A phenylalanine in a loop, followed by a glycine and a proline, marked the binding site on this target, a MoaD/ThiS family protein from Sphingobacterium. The binder was a nanobody, numbered here sequentially along its chain. All structures and binding outcomes were computed, and none was measured.

Target sequence: MKIKVRAFGPLLDVMESEFFVEASDTKALVDVLIQQFPGMADRKIAVAVNGKITNTLVKLQDQDTVALLPPYSGG

Starting nanobody: QVQLVETGGGLVQAGGSLRLSCAASGNIYGIVIMGWYRQAPGKQRELVAAISSDGGTDYADSVQGRFTISRDNAKNAVYLQMNSLTPEDTAVYFCNAIALRPSDGRDLDEYWGQGTQVTVSS

Predicted starting complex, target first:
């Protein structure tokens, strides 16, 4: 699955604002990003799929958009 | 076109308090996260506090216990109560919002304020 990644806030210090990654779900996507951008491993990140924040594993489809957001303290 | 407007900055003595306010000048569609960043001279911009649409918060270690972020959903506003200020808190403070892009329910837009100066004297 080729996924559009959008990065916001402090993450722009360590990655581009928009690029594409292959991943089947949000966990796999985050793992790939940490390998490509080691500076990400030390950062708290919120994840949104197609504009919706998610706290769980979400399966991804082609052309899905995943946003990497500044940290949060969800419930 | 939306702009974020900060107020409440200024000069304060060490140990004092300030309350920053930020509101949108227009209609923001679908706010997901709002927050405060700061940048001191010669340093990189850093996240100070963030609050999500469901009320979750996060703080930088250096301000934990002294600063409180809150929001007013009716006004699309965010506030930062800063207590026990020290000279190390001196910086320009920027309001930030991340919201749904109105033309595309899958993507997000990011908005920044112009910044407000906070100066803490010893």
């Amino acid at each position: 699955m080729k996924i559009k990644v959008r990065a916001f806030g402090p993450l722009l210090d360590v990655m581009e604002s928009e690029f594409f990654v292959e991943a089947s779900d949000t966990k796999a996507l985050v793992d790939v990003l940490i390998q490509q951008f080691p500076g990400m491993a030390d950062r708290k990140i919120a994840v949104a799929v197609n504009g919706k924040i998610t706290n769980t594993l979400v399966k991804l489809q082609d052309q899905d958009t995943v946003a990497l957001l500044p940290p949060y303290s969800g419930g | 076109q939306v702009q974020l407007v900060e107020t409440g900055g200024g000069l304060v003595q060490a140990g004092g308090s300030l309350r920053l306010s930020c509101a949108a000048s227009g209609n923001i569609y679908g706010i997901v996260i709002m927050g405060w960043y700061r940048q001191a001279p010669g340093k990189q911009r850093e996240l100070v506090a963030a609050i999500s649409s469901d009320g979750g918060t996060d703080y930088a270690d250096s301000v934990q216990g002294r600063f409180t972020i809150s929001r007013d959903n009716a006004k699309n506003a965010v506030y930062l109560q800063m207590n026990s200020l020290t000279p190390e808190d001196t910086a320009v403070y920027f309001c930030n919002a991340i919201a749904l892009r109105p033309s595309d329910g899958r993507d997000l837009d990011e908005y920044w304020g112009q910044g407000t100066q906070v100066t803490v004297s010893s």

In the starting model, the nanobody's CDR3 loop surrounded that phenylalanine, Phe8, and reached a strand bearing the target's Lys4 and Arg6. CDR2 lay along the target's tail, from Pro71 to Ser73. Each step made one mutation in the current lead, the best design up to that point.

The first step, D107Y, replaced a CDR3 aspartate that formed salt bridges with the target's Lys4 and Arg6. It was a predicted loss for binding. No reliable pose emerged, but a neutral ring could not have supplied the charge that paired with those basic residues.

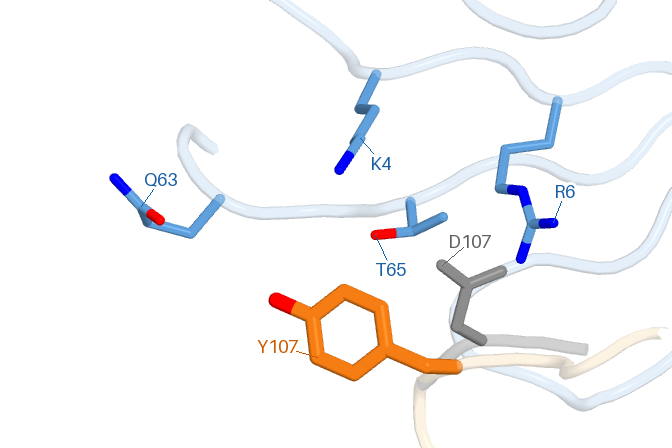
D107Y near the target's Lys4, Arg6, Gln63 and Thr65, with the old side chain gray, the new one orange and target residues blue. The close-ups each come from a single predicted structure, whose polar contacts are dashed; the text counts only contacts that most of the models share.

L100F enlarged a CDR3 leucine that rested against the target's Gly51. The variant showed a loss in computed affinity. Its placement was also uncertain, so crowding of the target's backbone by the rigid ring was only a possible cause.

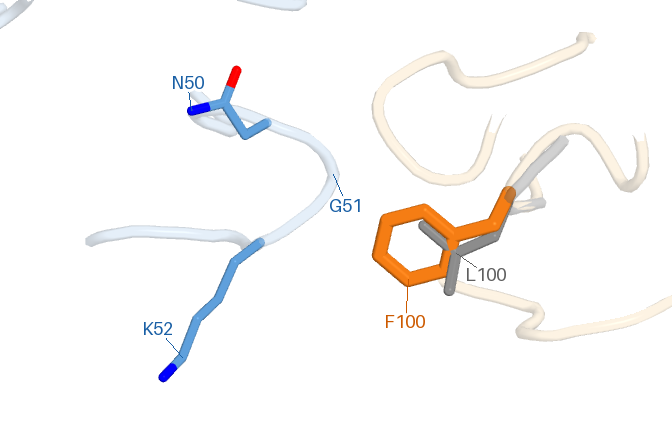
L100F laid onto the earlier design's pose, beside the target's Asn50, Gly51 and Lys52.

D58N removed the charge from a CDR2 residue lying against the target's Pro71 and Tyr72. It produced much tighter predicted binding and became the current lead. Asn58 kept both contacts, while the binder's Ile33 and Leu47 gained contact with Pro70, and its Arg106 hydrogen-bonded to Asn50. A neutral amide probably paid less than a carboxylate to shed water beside the proline and tyrosine rings.

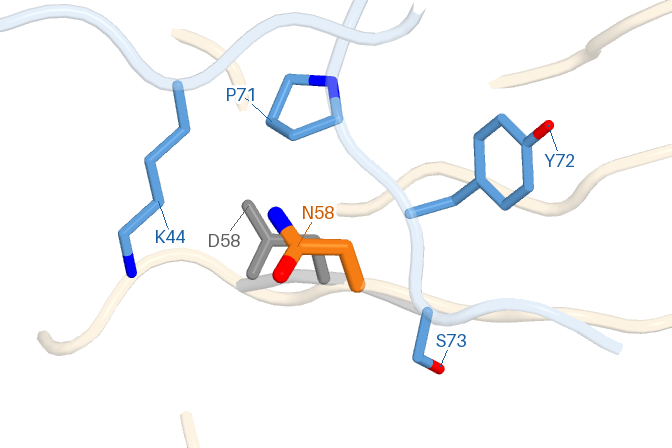
D58N with the target's Lys44, Pro71, Tyr72 and Ser73.

I33Y altered a CDR1 isoleucine that touched the target's Ile53, Leu69, Pro70 and Tyr72. Modelled binding dropped. The tyrosine retained only Leu69 and Pro70, and the binder's framework lost contacts from Tyr37 to Pro10 and from Leu47 to Pro71. A compact, branched side chain apparently fitted this nonpolar patch better than a long, flat one.

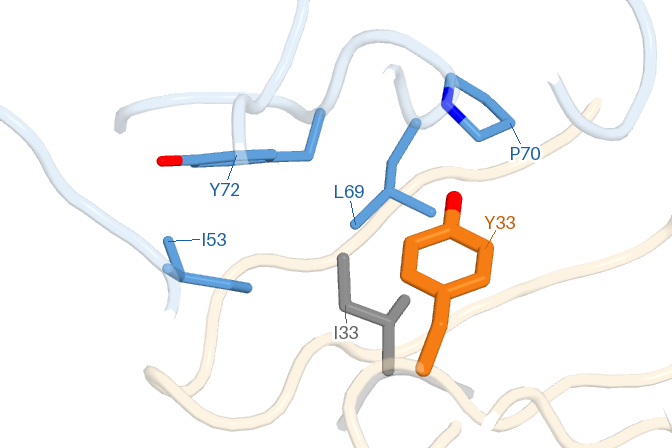
I33Y among the target's Ile53, Leu69, Pro70 and Tyr72.

S52T added a methyl group to a CDR2 serine beside the target's Tyr72. The nanobody was then expected to bind less tightly. Thr52 kept Tyr72 and reached Ile53, but the framework contacts rearranged and the binder's Ile98 lost Leu69. The extra bulk may have nudged neighboring residues out of their best fit.

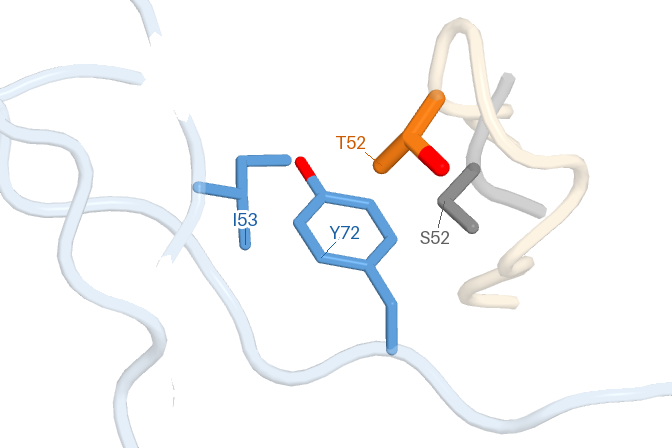
S52T beside the target's Ile53 and Tyr72.

D54G removed a CDR2 side chain that had no steady contact with the target. This was a loss for modelled binding. Glycine made no lasting contact either, and the hydrogen bond from the binder's Arg106 to Asn50 disappeared. Nothing local explained the result, although glycine might have loosened the loop.

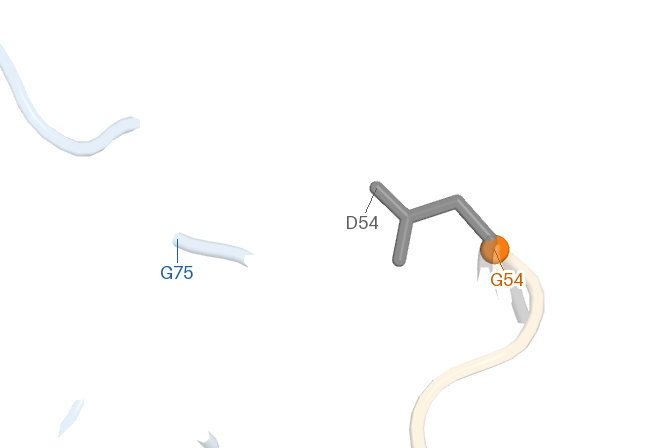
D54G with the target's Gly75.

N58G stripped away the asparagine that lay against the target's Pro71 and Tyr72. Predicted affinity fell. Glycine only grazed the tail, and the binder's Ile33 and Tyr37 lost Pro70 and Pro10, respectively. Position 58 evidently needed a side chain to fill the space, as well as freedom from negative charge.

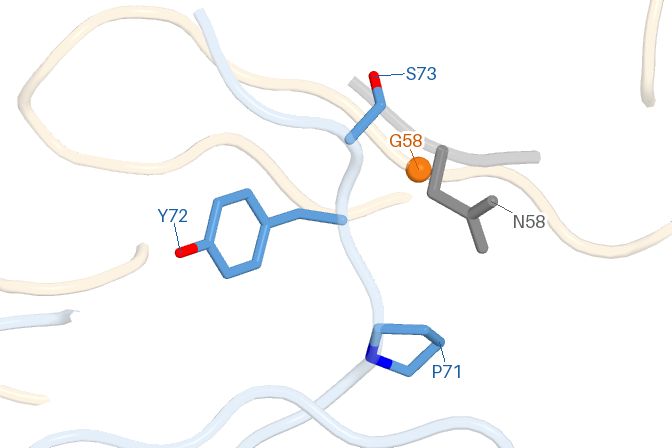
N58G beside the target's Pro71, Tyr72 and Ser73.

D107E lengthened the aspartate that paired with the target's Lys4 and Arg6, close to the like-charged Glu18. It produced looser computed binding than the current lead. Glutamate preserved both salt bridges and added a hydrogen bond to Thr65, but it no longer lay against Arg6, and the binder's Ile33 and Leu47 lost Pro70. Taken with D107Y, this suggested that both charge and length mattered.

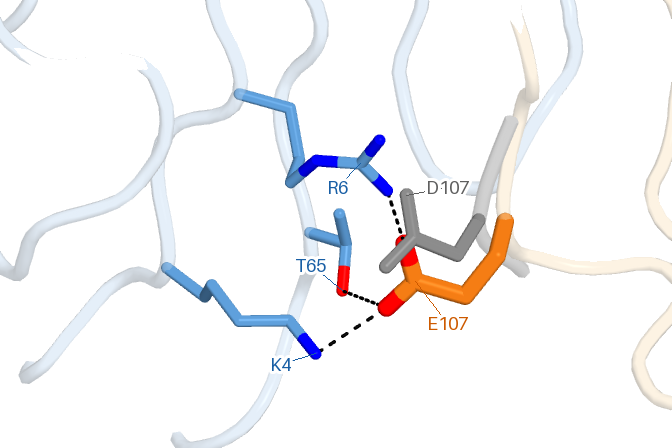
D107E with the target's Lys4, Arg6 and Thr65.

G105Y placed a ring on a CDR3 glycine that had only faint contact with the target's Asn50 and Gly51. Binding declined in the model. Tyrosine made no firmer contact, while the neighboring Arg106 lost its hydrogen bond to Asn50 and its salt bridge to the target's Asp64. The effect may have been indirect, through the shape of the loop.

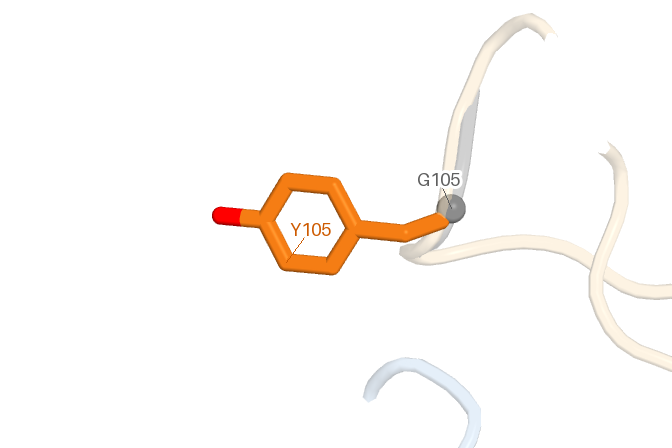
G105Y, with no target residue close enough to be drawn.

L108Y changed a CDR3 leucine that nestled against the target's Phe8 and Ala67 and made a backbone hydrogen bond to Arg6. The variant was predicted to bind far less tightly. Tyrosine kept those interactions, reached Thr65 and hydrogen-bonded to the backbone of Gly51, yet the binder's Ile33 and Leu47 lost Pro70 and Pro71, respectively. The larger residue seemed to gain local contacts at the expense of the overall fit.

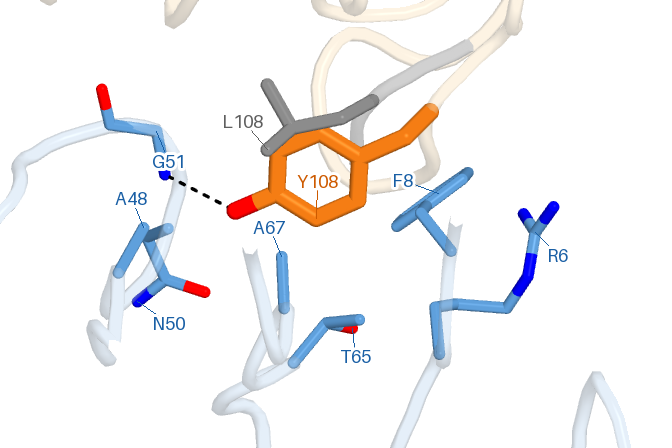
L108Y among the target's Arg6, Phe8, Ala48, Asn50, Gly51, Thr65 and Ala67.

L108F put a ring without the hydroxyl in place of the same leucine, against the target's Phe8 and Ala67. It was a computed loss for binding. Phenylalanine added contacts with Ala48, Gly51 and Leu69, while the binder's Leu47 lost Pro70. The milder penalty suggested that ring bulk was already costly and that tyrosine's hydroxyl made matters worse.

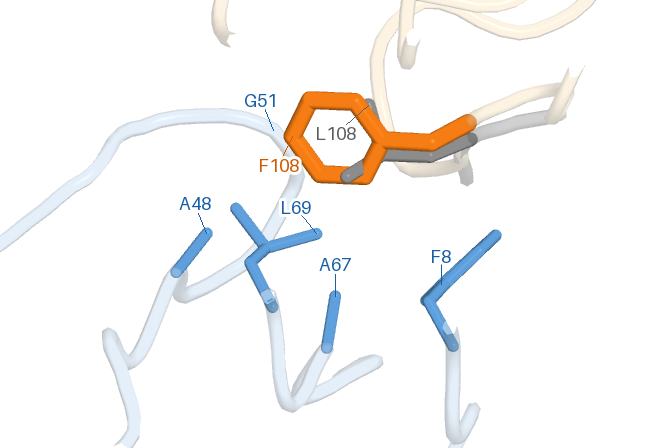
L108F among the target's Phe8, Ala48, Gly51, Ala67 and Leu69.

I98L moved the branch point of a CDR3 side chain that touched the target's Phe8 and Leu69. The variant showed a gain in predicted affinity and became the current lead, carrying D58N with it. Leu98 kept Phe8 but gave up Leu69, so added contact could not explain the gain. Leucine may simply have sat more comfortably against the ring.

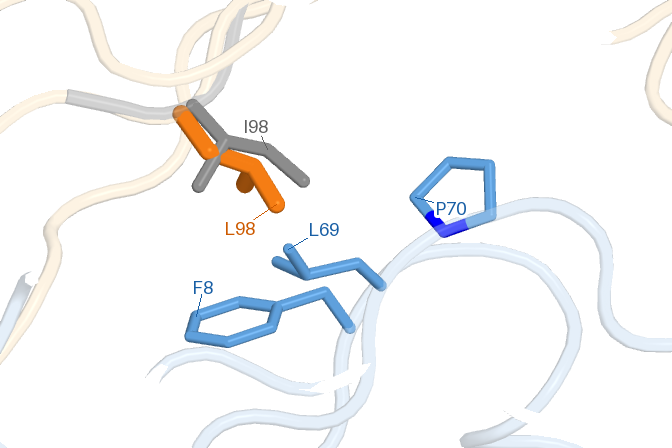
I98L with the target's Phe8, Leu69 and Pro70.

N58G was then made in this new background, where the asparagine rested on the target's Pro71. It produced much looser modelled binding. Glycine again only brushed the tail, the binder's Ile33 lost Pro70, and its Glu110 lost a hydrogen bond to the backbone of Gly9. Asn58 thus appeared to help seat distant parts of the interface.

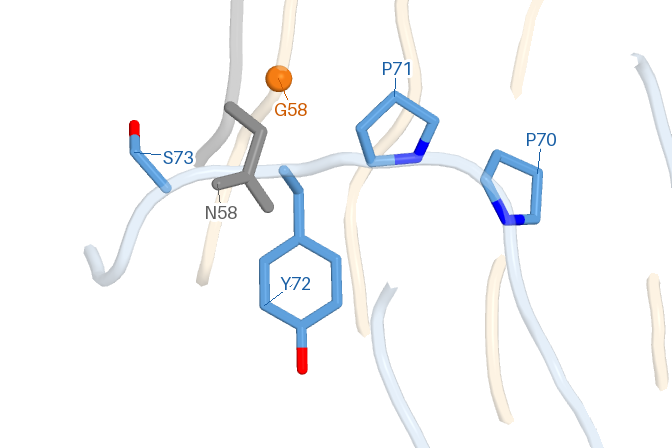
N58G beside the target's Pro70, Pro71, Tyr72 and Ser73.

L108Q put a polar side chain of similar size in place of the leucine against the target's Phe8 and Ala67. Predicted binding dropped sharply. The backbone hydrogen bond to Arg6 survived, but both nonpolar contacts vanished and the pose shifted. Together with the aromatic variants, this implied that the site needed a hydrophobic group of moderate size.

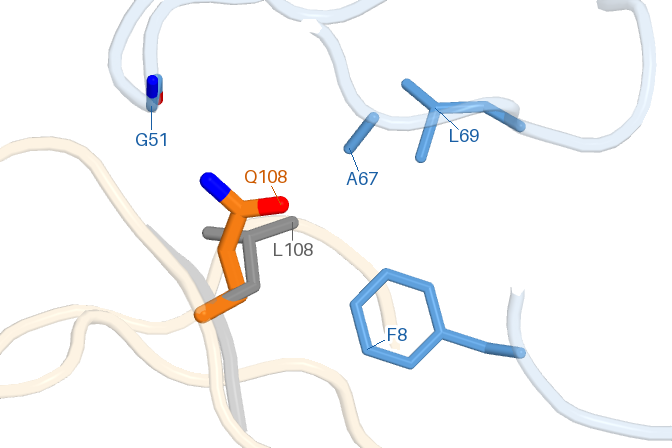
L108Q with the target's Phe8, Gly51, Ala67 and Leu69.

G105Y was repeated with Leu98 present, again replacing a glycine that just skimmed the target's Asn50 and Gly51. This nanobody was expected to bind more tightly, and it became the current lead. Tyrosine still made only marginal contact, so the gain had no evident cause at the interface, though this time Arg106 lost nothing. The same mutation had given opposite predictions in backgrounds differing only at position 98.

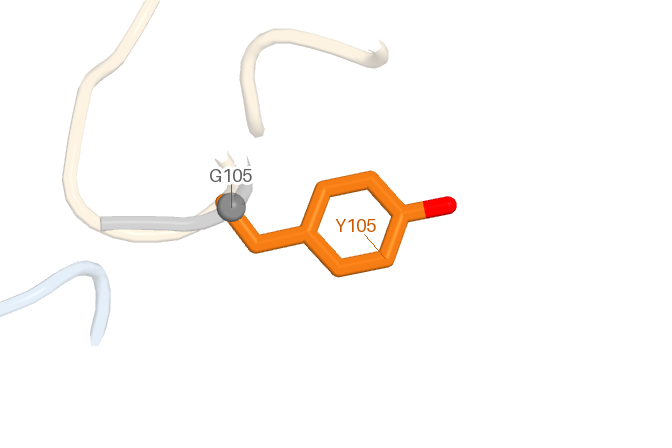
G105Y in the Leu98 background, with no target residue near enough to show.

S52Q lengthened the serine beside the target's Tyr72. It was a large predicted loss for binding. Glutamine traded Tyr72 for Ile53, and the binder's Arg106 lost a backbone hydrogen bond with Gly51. Like threonine, it probably took more room than the position allowed.

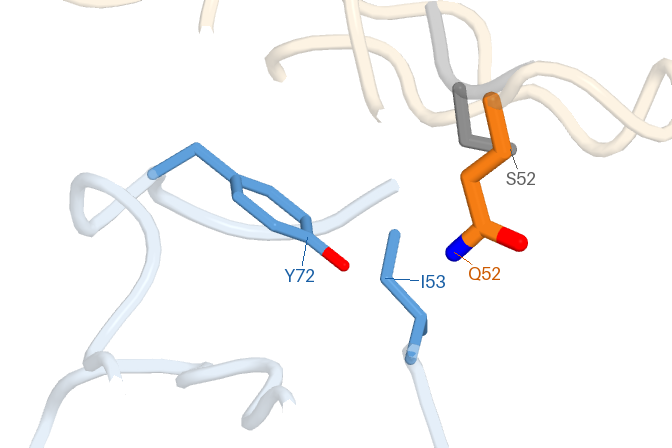
S52Q beside the target's Ile53 and Tyr72.

The best design was D58N/I98L/G105Y, which had a confidently modelled interface and was predicted to bind far better than the starting nanobody.

Final nanobody: QVQLVETGGGLVQAGGSLRLSCAASGNIYGIVIMGWYRQAPGKQRELVAAISSDGGTNYADSVQGRFTISRDNAKNAVYLQMNSLTPEDTAVYFCNALALRPSDYRDLDEYWGQGTQVTVSS

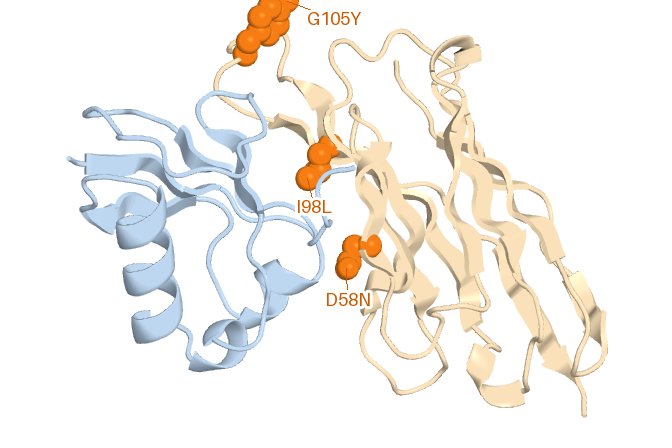
The final complex, with the target pale blue, the binder pale orange and the side chains that differ from the start as orange spheres.

Against this target, the predictions favored aliphatic side chains around Phe8, with leucine at binder positions 98 and 108, and a short acid, Asp107, facing Lys4 and Arg6. Along the tail they favored a compact Ile33 on Pro70, a small Ser52 by Tyr72, and a neutral Asn58, which in the final model also hydrogen-bonded to the backbone of Pro71. Hydrogen bonds from the binder's Thr57 to Ser73 and Glu110 to Gly9 completed the interface, although those positions were never varied.

The predictions disfavored aromatic rings at binder positions 33, 100, 107 and 108, a polar residue at 108, added bulk at 52, and glycine at 54 or 58. Tyr105 was favored only alongside Leu98. Overall, side chains that preserved the fit across the whole site fared better in the models than larger ones that gained contacts in one place.